Designing an antibody Fv against bleomycin resistance protein

The target is a bacterial bleomycin resistance protein: MLGAINHIAICVANLKKSDEFWKPLMDFLGYERTLNSEAISVWESKSTGSATNFWQAKEDHEYKYYAPGLHHIAFNAEQKSEVDDFFNLLQKVGAQVLDTPAKYDHYEPDYYAVYFKDINGFKIELAYTPSAVVNGPKK

The starting binder pairs heavy-chain and light-chain variable domains: VH: QVQLQESGPGLVKPSQTLSLTCTVSGYSISGLYYWNWIRQHPGKGLEWIGYIDSDGDTNYNPSLKSRVTISRDTSKNQFSLKLSSVTAADTAVYYCARLFDDLSYWGQGTLVTVSS VL: DVVMTQSPLSLPVTLGQPASISCRSSQSLKHKYGEWLIEWFQQRPGQSPRLLIYGLSNRASGVPDRFSGSGSGTDFTLKISRVEAEDVGVYYCYQDLNGLKTFGQGTKLEIK

A model of the two together, with the target as the first chain:
Amino acid sequence: MLGAINHIAICVANLKKSDEFWKPLMDFLGYERTLNSEAISVWESKSTGSATNFWQAKEDHEYKYYAPGLHHIAFNAEQKSEVDDFFNLLQKVGAQVLDTPAKYDHYEPDYYAVYFKDINGFKIELAYTPSAVVNGPKK
Amino acid sequence: QVQLQESGPGLVKPSQTLSLTCTVSGYSISGLYYWNWIRQHPGKGLEWIGYIDSDGDTNYNPSLKSRVTISRDTSKNQFSLKLSSVTAADTAVYYCARLFDDLSYWGQGTLVTVSS
Amino acid sequence: DVVMTQSPLSLPVTLGQPASISCRSSQSLKHKYGEWLIEWFQQRPGQSPRLLIYGLSNRASGVPDRFSGSGSGTDFTLKISRVEAEDVGVYYCYQDLNGLKTFGQGTKLEIK
């Protein structure tokens, strides 16, 4: 599909620790690790073929939320139950939950999401959005 | 500035254990990266021996794995190589190195001779 | 294990002339979303190795632009456009796929 995100590449502070943190989450999200080196870890989606890449940062400085750069990343959920199940996984692995599963009807009716902070301080979302679940092009 | 320096005996008798230490300055070995041992036989090429990472986990060259132990002392910022049951075939210049793209650094190397 | 095979093993070159060193890997060193996992090291006589090229074609800091790296999946080339006297030494290709590190056999460059 023209314009779909092919992949996202994110610099992380400690690749080994970031990859360990993300592995159970990526497994839940349907990703498979297809490369693991000292410089990069690549996770490819089994359902879409898109990828999330973690790159080892070469500079030792702090990620700054609301500075120019990453604000957050949202992964897709096909059902509300997947958001709830992911929340249970987040608690099991001890991730910092920012907002527990809730509706956000002011974004879109029946929008349902959970937010957490990863080991690097990145804001991450898993969202069920009814309009995104409707398969195929919108127009 | 990151610097690595090998130290240890230059002469080891056959069947004994070769023991070398790498002292690192300018970066903590428990911070990041992989801390490697590499050797070079006289007139021959480079052979990777193994590494110890910032968490103390190790990985070894399969051809040497049965004889290699790499360990660390984080209080001294040092990591060490032990190679057991040495023979004359283990005579080489031994290097310690951090290998990570343009952030790679090598020690000066130390010759270890295995001779009776 | 990934095997790295260099040719030639000995390379006599006239000053000012180009030089070319080949390296072949037993597995692809390219990942569709990652950088190339091929590097080149130079070892001058009596010195420790130093990095020349990483990620297929990126020159390390302080490496003259007469050095260049290129290649495809399993076949790689280091080129020196005009050999200078300080280029004498042994050149190694290197790979770091899956955490097991291997070097090629080395190519000894000499001025004839």

Residues are numbered sequentially along each chain, rather than by an antibody scheme. All structures and binding effects here are computed; none has been measured.

The site on the target spans strand residues (L35, N36, S37, I40, V42, E44, W55, Q56), loop residues (N14, E38, A39, K58) and the helical K16 and K17. At the start, the aspartates of CDR-H2 face target K16 and K17, and CDR-H3 gathers around target K58. CDR-L1 lies across the strands, while both binder chains meet at target E38. Each variant is compared with the parent sequence, meaning the best design so far.

1. The variant with D to L at heavy-chain position 55 is predicted to bind far less tightly than the parent sequence. This CDR-H2 aspartate forms salt bridges with target K16 and K17, although it also lies near the like-charged target E20. With leucine, the binder cannot be placed reliably. Losing the charge that pairs with the lysines is a likely cause, and we keep D55.

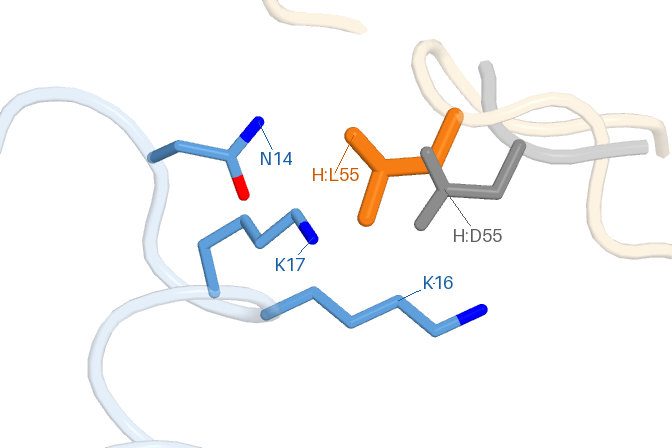
D to L at heavy-chain position 55 beside target N14, K16 and K17, with the old side chain gray, the new one orange and target residues blue. Dashes in these pictures mark polar contacts in a single prediction; the text follows the consensus of the predictions, so the two can differ.

2. I'd call Y to N at light-chain position 33 a large loss for predicted binding. The CDR-L1 tyrosine rests against target H7, V42, E44 and A51. It also hydrogen bonds to the backbone of target G49 and, through its own backbone, to target N53. The variant gives no dependable structure, but asparagine is plausibly too small and polar to replace the ring's packing. The parent sequence stands.

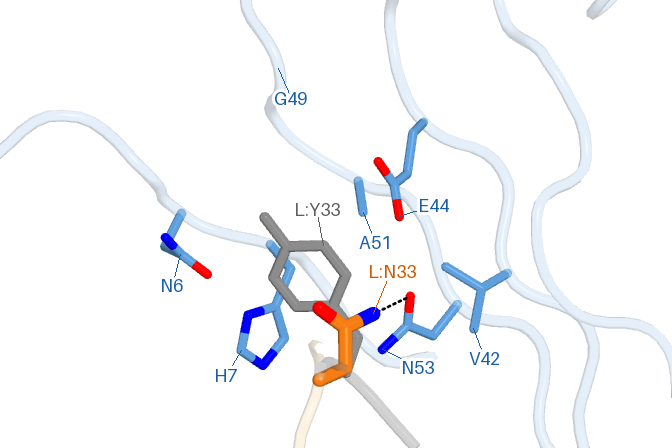
Y to N at light-chain position 33, among target residues including H7, V42, E44 and A51.

3. According to the structural model, G to K at light-chain position 34 decreases binding. The glycine, in CDR-L1, only grazes target I40 and W55, and the lysine variant has no well-defined binding arrangement. A long, charged side chain may be hard to accommodate beside these hydrophobic residues, or the loop may need glycine's flexibility. Glycine stays.

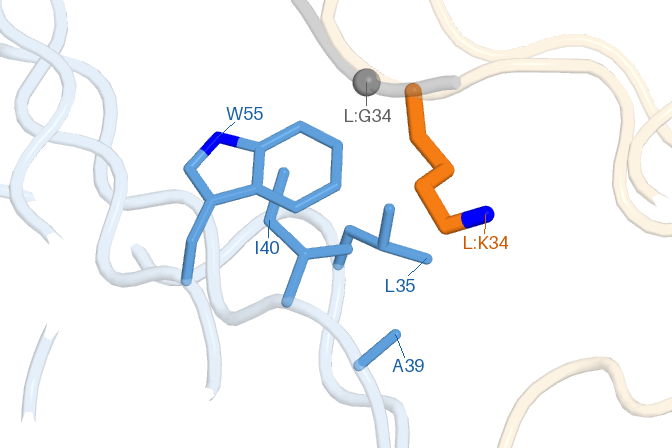
G to K at light-chain position 34, with target L35, A39, I40 and W55.

4. The mutant with L to P at heavy-chain position 99 looks like a step backward in the prediction. This CDR-H3 leucine makes only marginal contact with target E38, and the mutant's placement is uncertain, so contacts explain little. Proline restricts the backbone and could disturb the neighboring residues that engage target K58. We retain leucine.

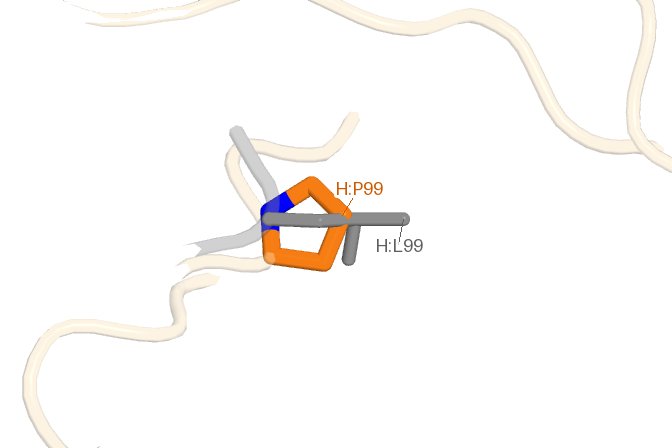
L to P at heavy-chain position 99, with no target residue near enough to be drawn.

5. Once Y to H is made at heavy-chain position 34, the binder is expected to grip more tightly than the parent sequence does. In CDR-H1, tyrosine simply leans on target E38. Histidine keeps that contact and hydrogen bonds to the glutamate through both side chain and backbone, suggesting that the smaller polar ring suits this acid better. Elsewhere, light-chain N98 gains a backbone-to-backbone hydrogen bond with target N36. This variant becomes the parent sequence.

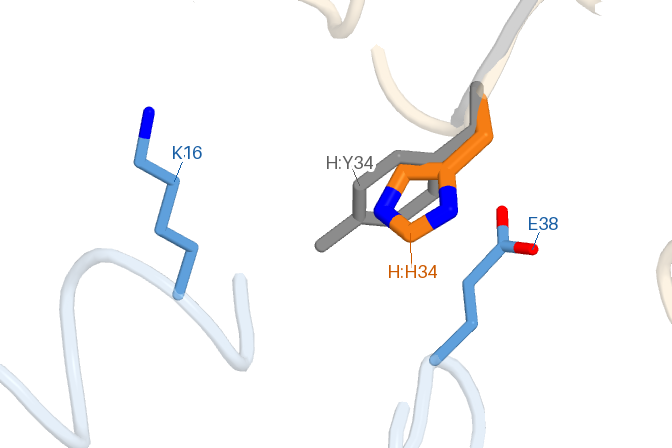
Y to H at heavy-chain position 34, with target K16 and E38.

6. The variant with N to Q at light-chain position 98 is predicted to bind about as tightly as the parent sequence. This CDR-L3 position keeps its backbone pairing with target N36. The longer glutamine also reaches target L35 and hydrogen bonds to the N36 backbone. Its extra flexibility may offset those additions, and the substitution is not carried forward.

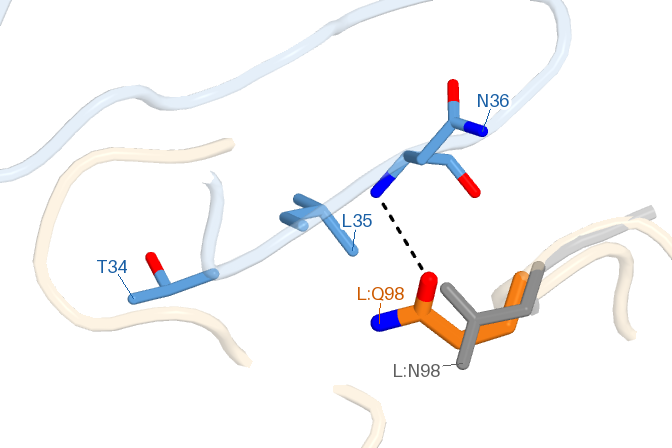
N to Q at light-chain position 98, with target T34, L35 and N36.

7. I'd call E to N at light-chain position 35 neutral for modelled binding. Either residue lies against target W55 from CDR-L1, which suggests that this contact does not need a negative charge. Light-chain L37 picks up a contact with target S37, without evident benefit. We keep glutamate.

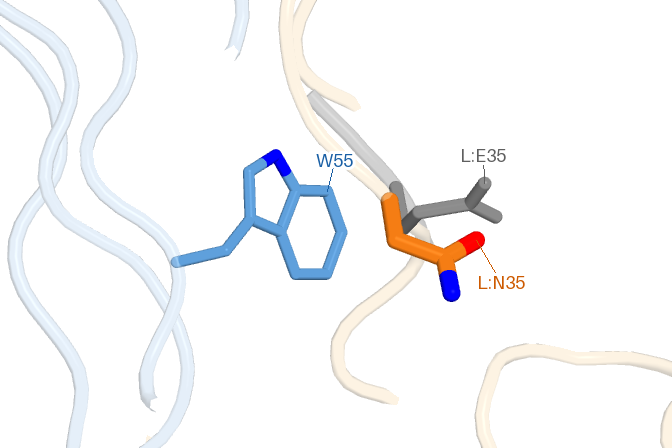
E to N at light-chain position 35, beside target W55.

8. According to the structural model, D to E at heavy-chain position 102 leaves binding essentially unaffected. Both acids form a salt bridge from CDR-H3 to target K58, and the longer glutamate also packs against it. Meanwhile, light-chain Y33 loses its backbone hydrogen bond to target N53. Either side-chain length seems able to deliver the charge, and aspartate remains.

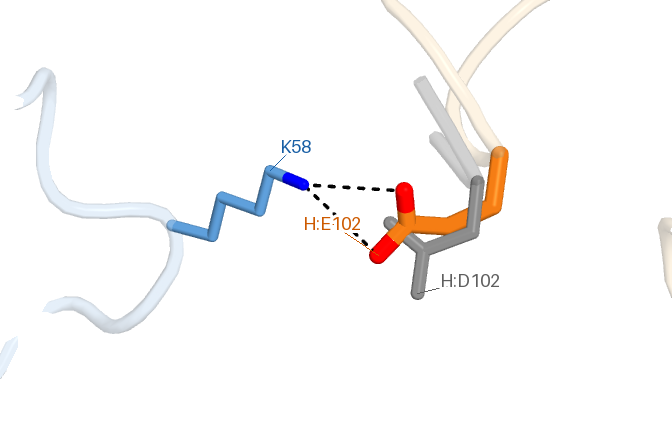
D to E at heavy-chain position 102, beside target K58.

9. The mutant with G to Y at light-chain position 34 looks like a setback for predicted binding. Where glycine just brushes target I40, tyrosine packs against target L35, I40 and W55. However, light-chain Y33 loses its backbone hydrogen bond to target N53, and light-chain E35 loses contact with target W55. Since lysine also fares poorly here, added bulk may unsettle the loop. Glycine is retained.

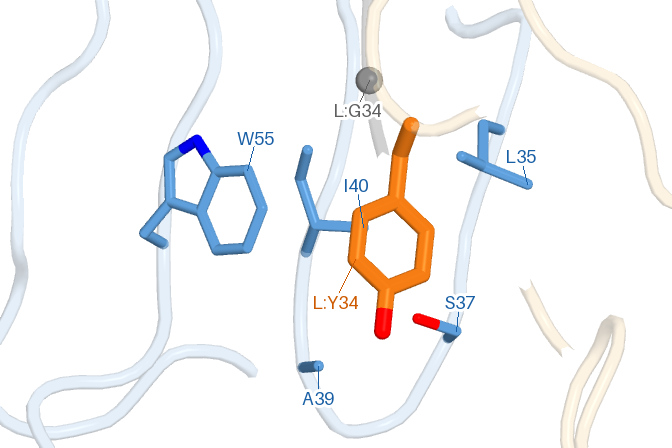
G to Y at light-chain position 34, with target L35, S37, A39, I40 and W55.

10. Once Y to I is made at light-chain position 33, the binder is predicted to hold the target more tightly. Isoleucine still touches target H7 and E44, but gives up tyrosine's contacts with target V42 and A51 and its hydrogen bonds. Light-chain D96 gains a hydrogen bond to the backbone of target E38. Taken with the asparagine result, this suggests that hydrophobic character matters here, and that a compact side chain may let the light chain settle better. This variant is the new parent sequence.

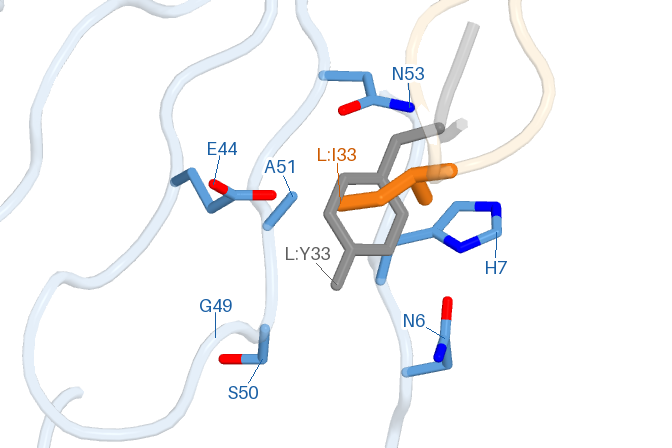
Y to I at light-chain position 33, among target residues including H7, E44, G49, A51 and N53.

11. The variant with Y to F at heavy-chain position 33 is computed to bind less tightly than the parent sequence. This CDR-H1 tyrosine only skims target E38, and phenylalanine is similarly peripheral to target E38 and K58. The losses are elsewhere: heavy-chain L32 leaves target N14, and heavy-chain D101 loses its packing and salt bridge with target K58. The hydroxyl may therefore help position the binding loops. Tyrosine stays.

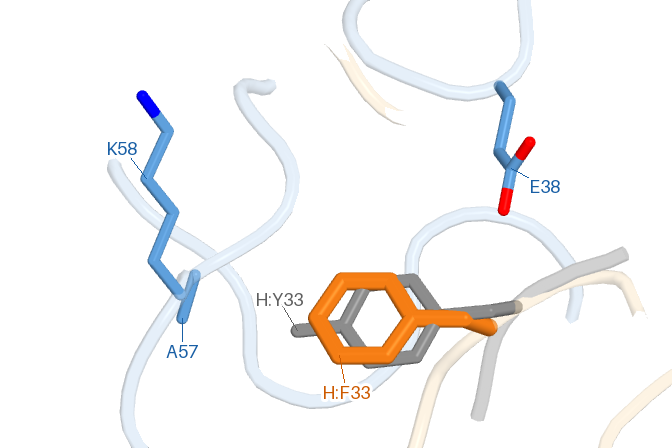
Y to F at heavy-chain position 33, with target E38, A57 and K58.

12. I'd call H to Y at heavy-chain position 34 a large loss for expected binding. Restoring the starting residue removes the histidine that hydrogen bonds to target E38, and no reliable complex emerges. Histidine is thus preferred with either tyrosine or isoleucine at light-chain position 33, probably because of that polar pairing. We keep it.

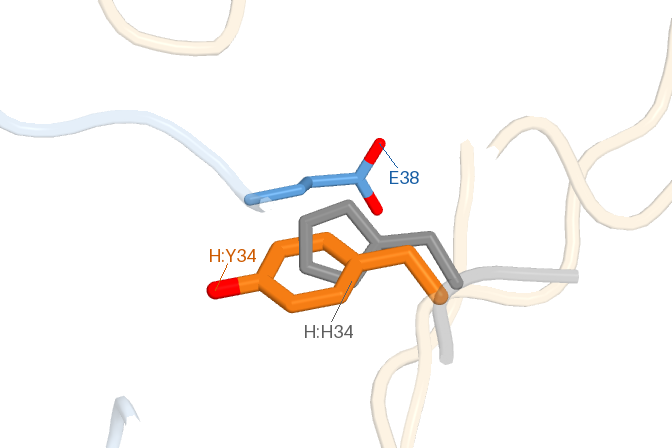
H to Y at heavy-chain position 34, beside target E38.

13. According to the structural model, D to Q at heavy-chain position 55 sharply decreases binding. Glutamine lies against target K16 and K17 but cannot form aspartate's salt bridges, and heavy-chain D101 also stops packing against target K58. Both a polar and a hydrophobic uncharged replacement do badly, pointing to negative charge as the important property. Aspartate remains.

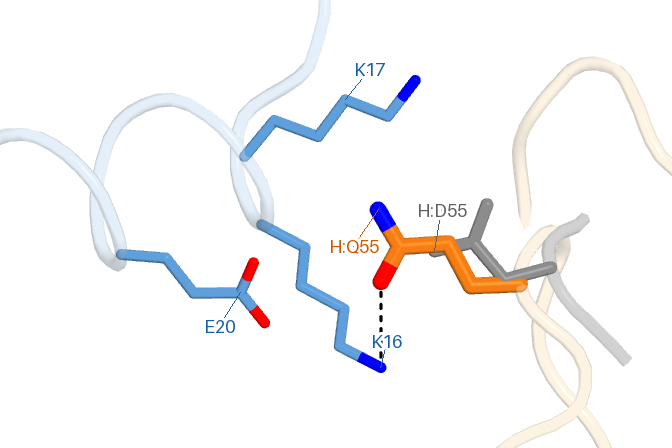
D to Q at heavy-chain position 55, with target K16, K17 and E20.

14. Honestly, the mutant with N to T at light-chain position 98 looks like a wash in the prediction. Asparagine's backbone pairing with target N36 gives way to a glancing contact. Light-chain K32 loses its salt bridge to target E44, and light-chain D96 its hydrogen bond to target E38. Heavy-chain D55 comes near the like-charged target E20, while light-chain I33 gains packing with target I40. These mostly unfavorable changes do not readily explain the even result. The parent sequence is unchanged.

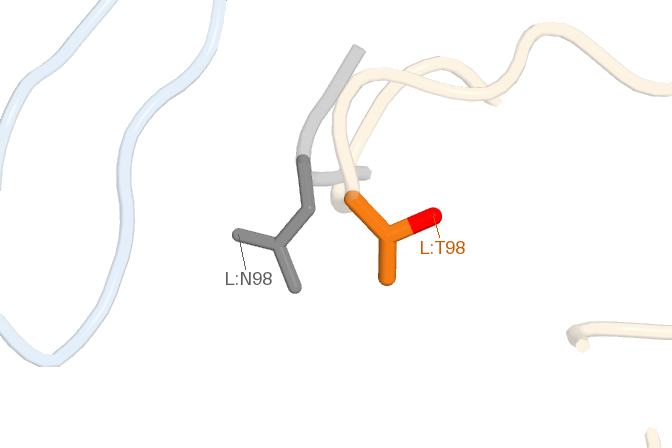
N to T at light-chain position 98, with the old binder overlaid on the new pose and no target residue near enough to be drawn.

15. Once L to S is made at light-chain position 29, the binder is expected to grip more tightly than the parent sequence does. This CDR-L1 leucine has no steady target contact, and serine only just reaches target L35, so the effect is probably indirect. Light-chain I33 moves from target H7 onto target I40 and W55, and light-chain D96 gains contact with target S37. Light-chain H31 leaves target L35, and light-chain K32 loses its salt bridge to target E44. A smaller residue may let the loop shift toward the hydrophobic patch. The substitution is kept.

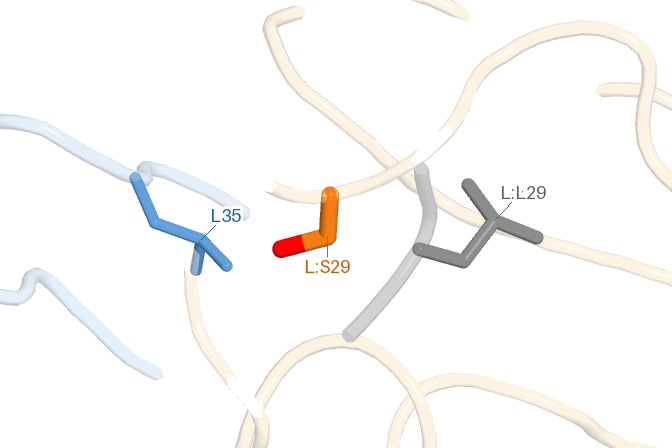
L to S at light-chain position 29, beside target L35.

The best design combines Y to H at heavy-chain position 34, Y to I at light-chain position 33 and L to S at light-chain position 29. It is predicted to bind far better than the starting design, with moderate confidence in the modelled interface.

Its sequence is: VH: QVQLQESGPGLVKPSQTLSLTCTVSGYSISGLYHWNWIRQHPGKGLEWIGYIDSDGDTNYNPSLKSRVTISRDTSKNQFSLKLSSVTAADTAVYYCARLFDDLSYWGQGTLVTVSS VL: DVVMTQSPLSLPVTLGQPASISCRSSQSSKHKIGEWLIEWFQQRPGQSPRLLIYGLSNRASGVPDRFSGSGSGTDFTLKISRVEAEDVGVYYCYQDLNGLKTFGQGTKLEIK

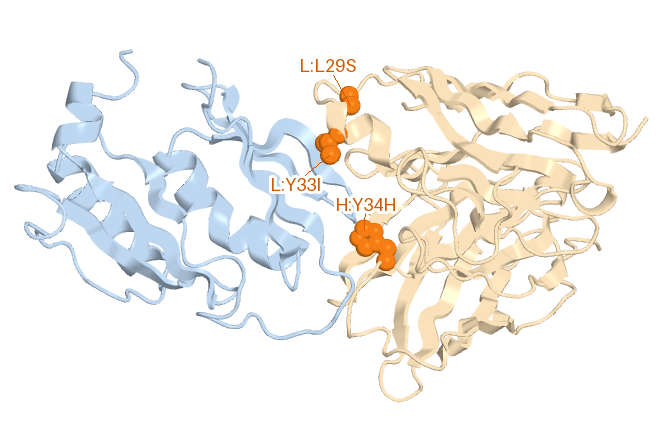
The final complex, with the target pale blue, the binder pale orange and the side chains that differ from the start shown as orange spheres.

What does this target want from a binder? On the heavy chain, the predictions favor aspartate at position 55 facing target K16 and K17, and histidine at position 34 hydrogen bonding to target E38. Either acid at heavy-chain position 102 serves for target K58. Other modelled contacts remain untested by substitution: heavy-chain D53 and D57 with target K16, heavy-chain F100, D101 and L103 with target K58, and light-chain K101 with target E38.

On the light chain, the predictions favor a compact hydrophobic isoleucine at position 33 near target I40 and W55, with a small serine at 29 and glycine at 34. Light-chain positions 35 and 98 tolerate the polar alternatives tried. The changes to avoid, on these predictions, are removing the charge at heavy-chain 55, restoring tyrosine at heavy-chain 34, dropping the hydroxyl at heavy-chain 33, and introducing proline at heavy-chain 99, asparagine at light-chain 33 or bulk at light-chain 34.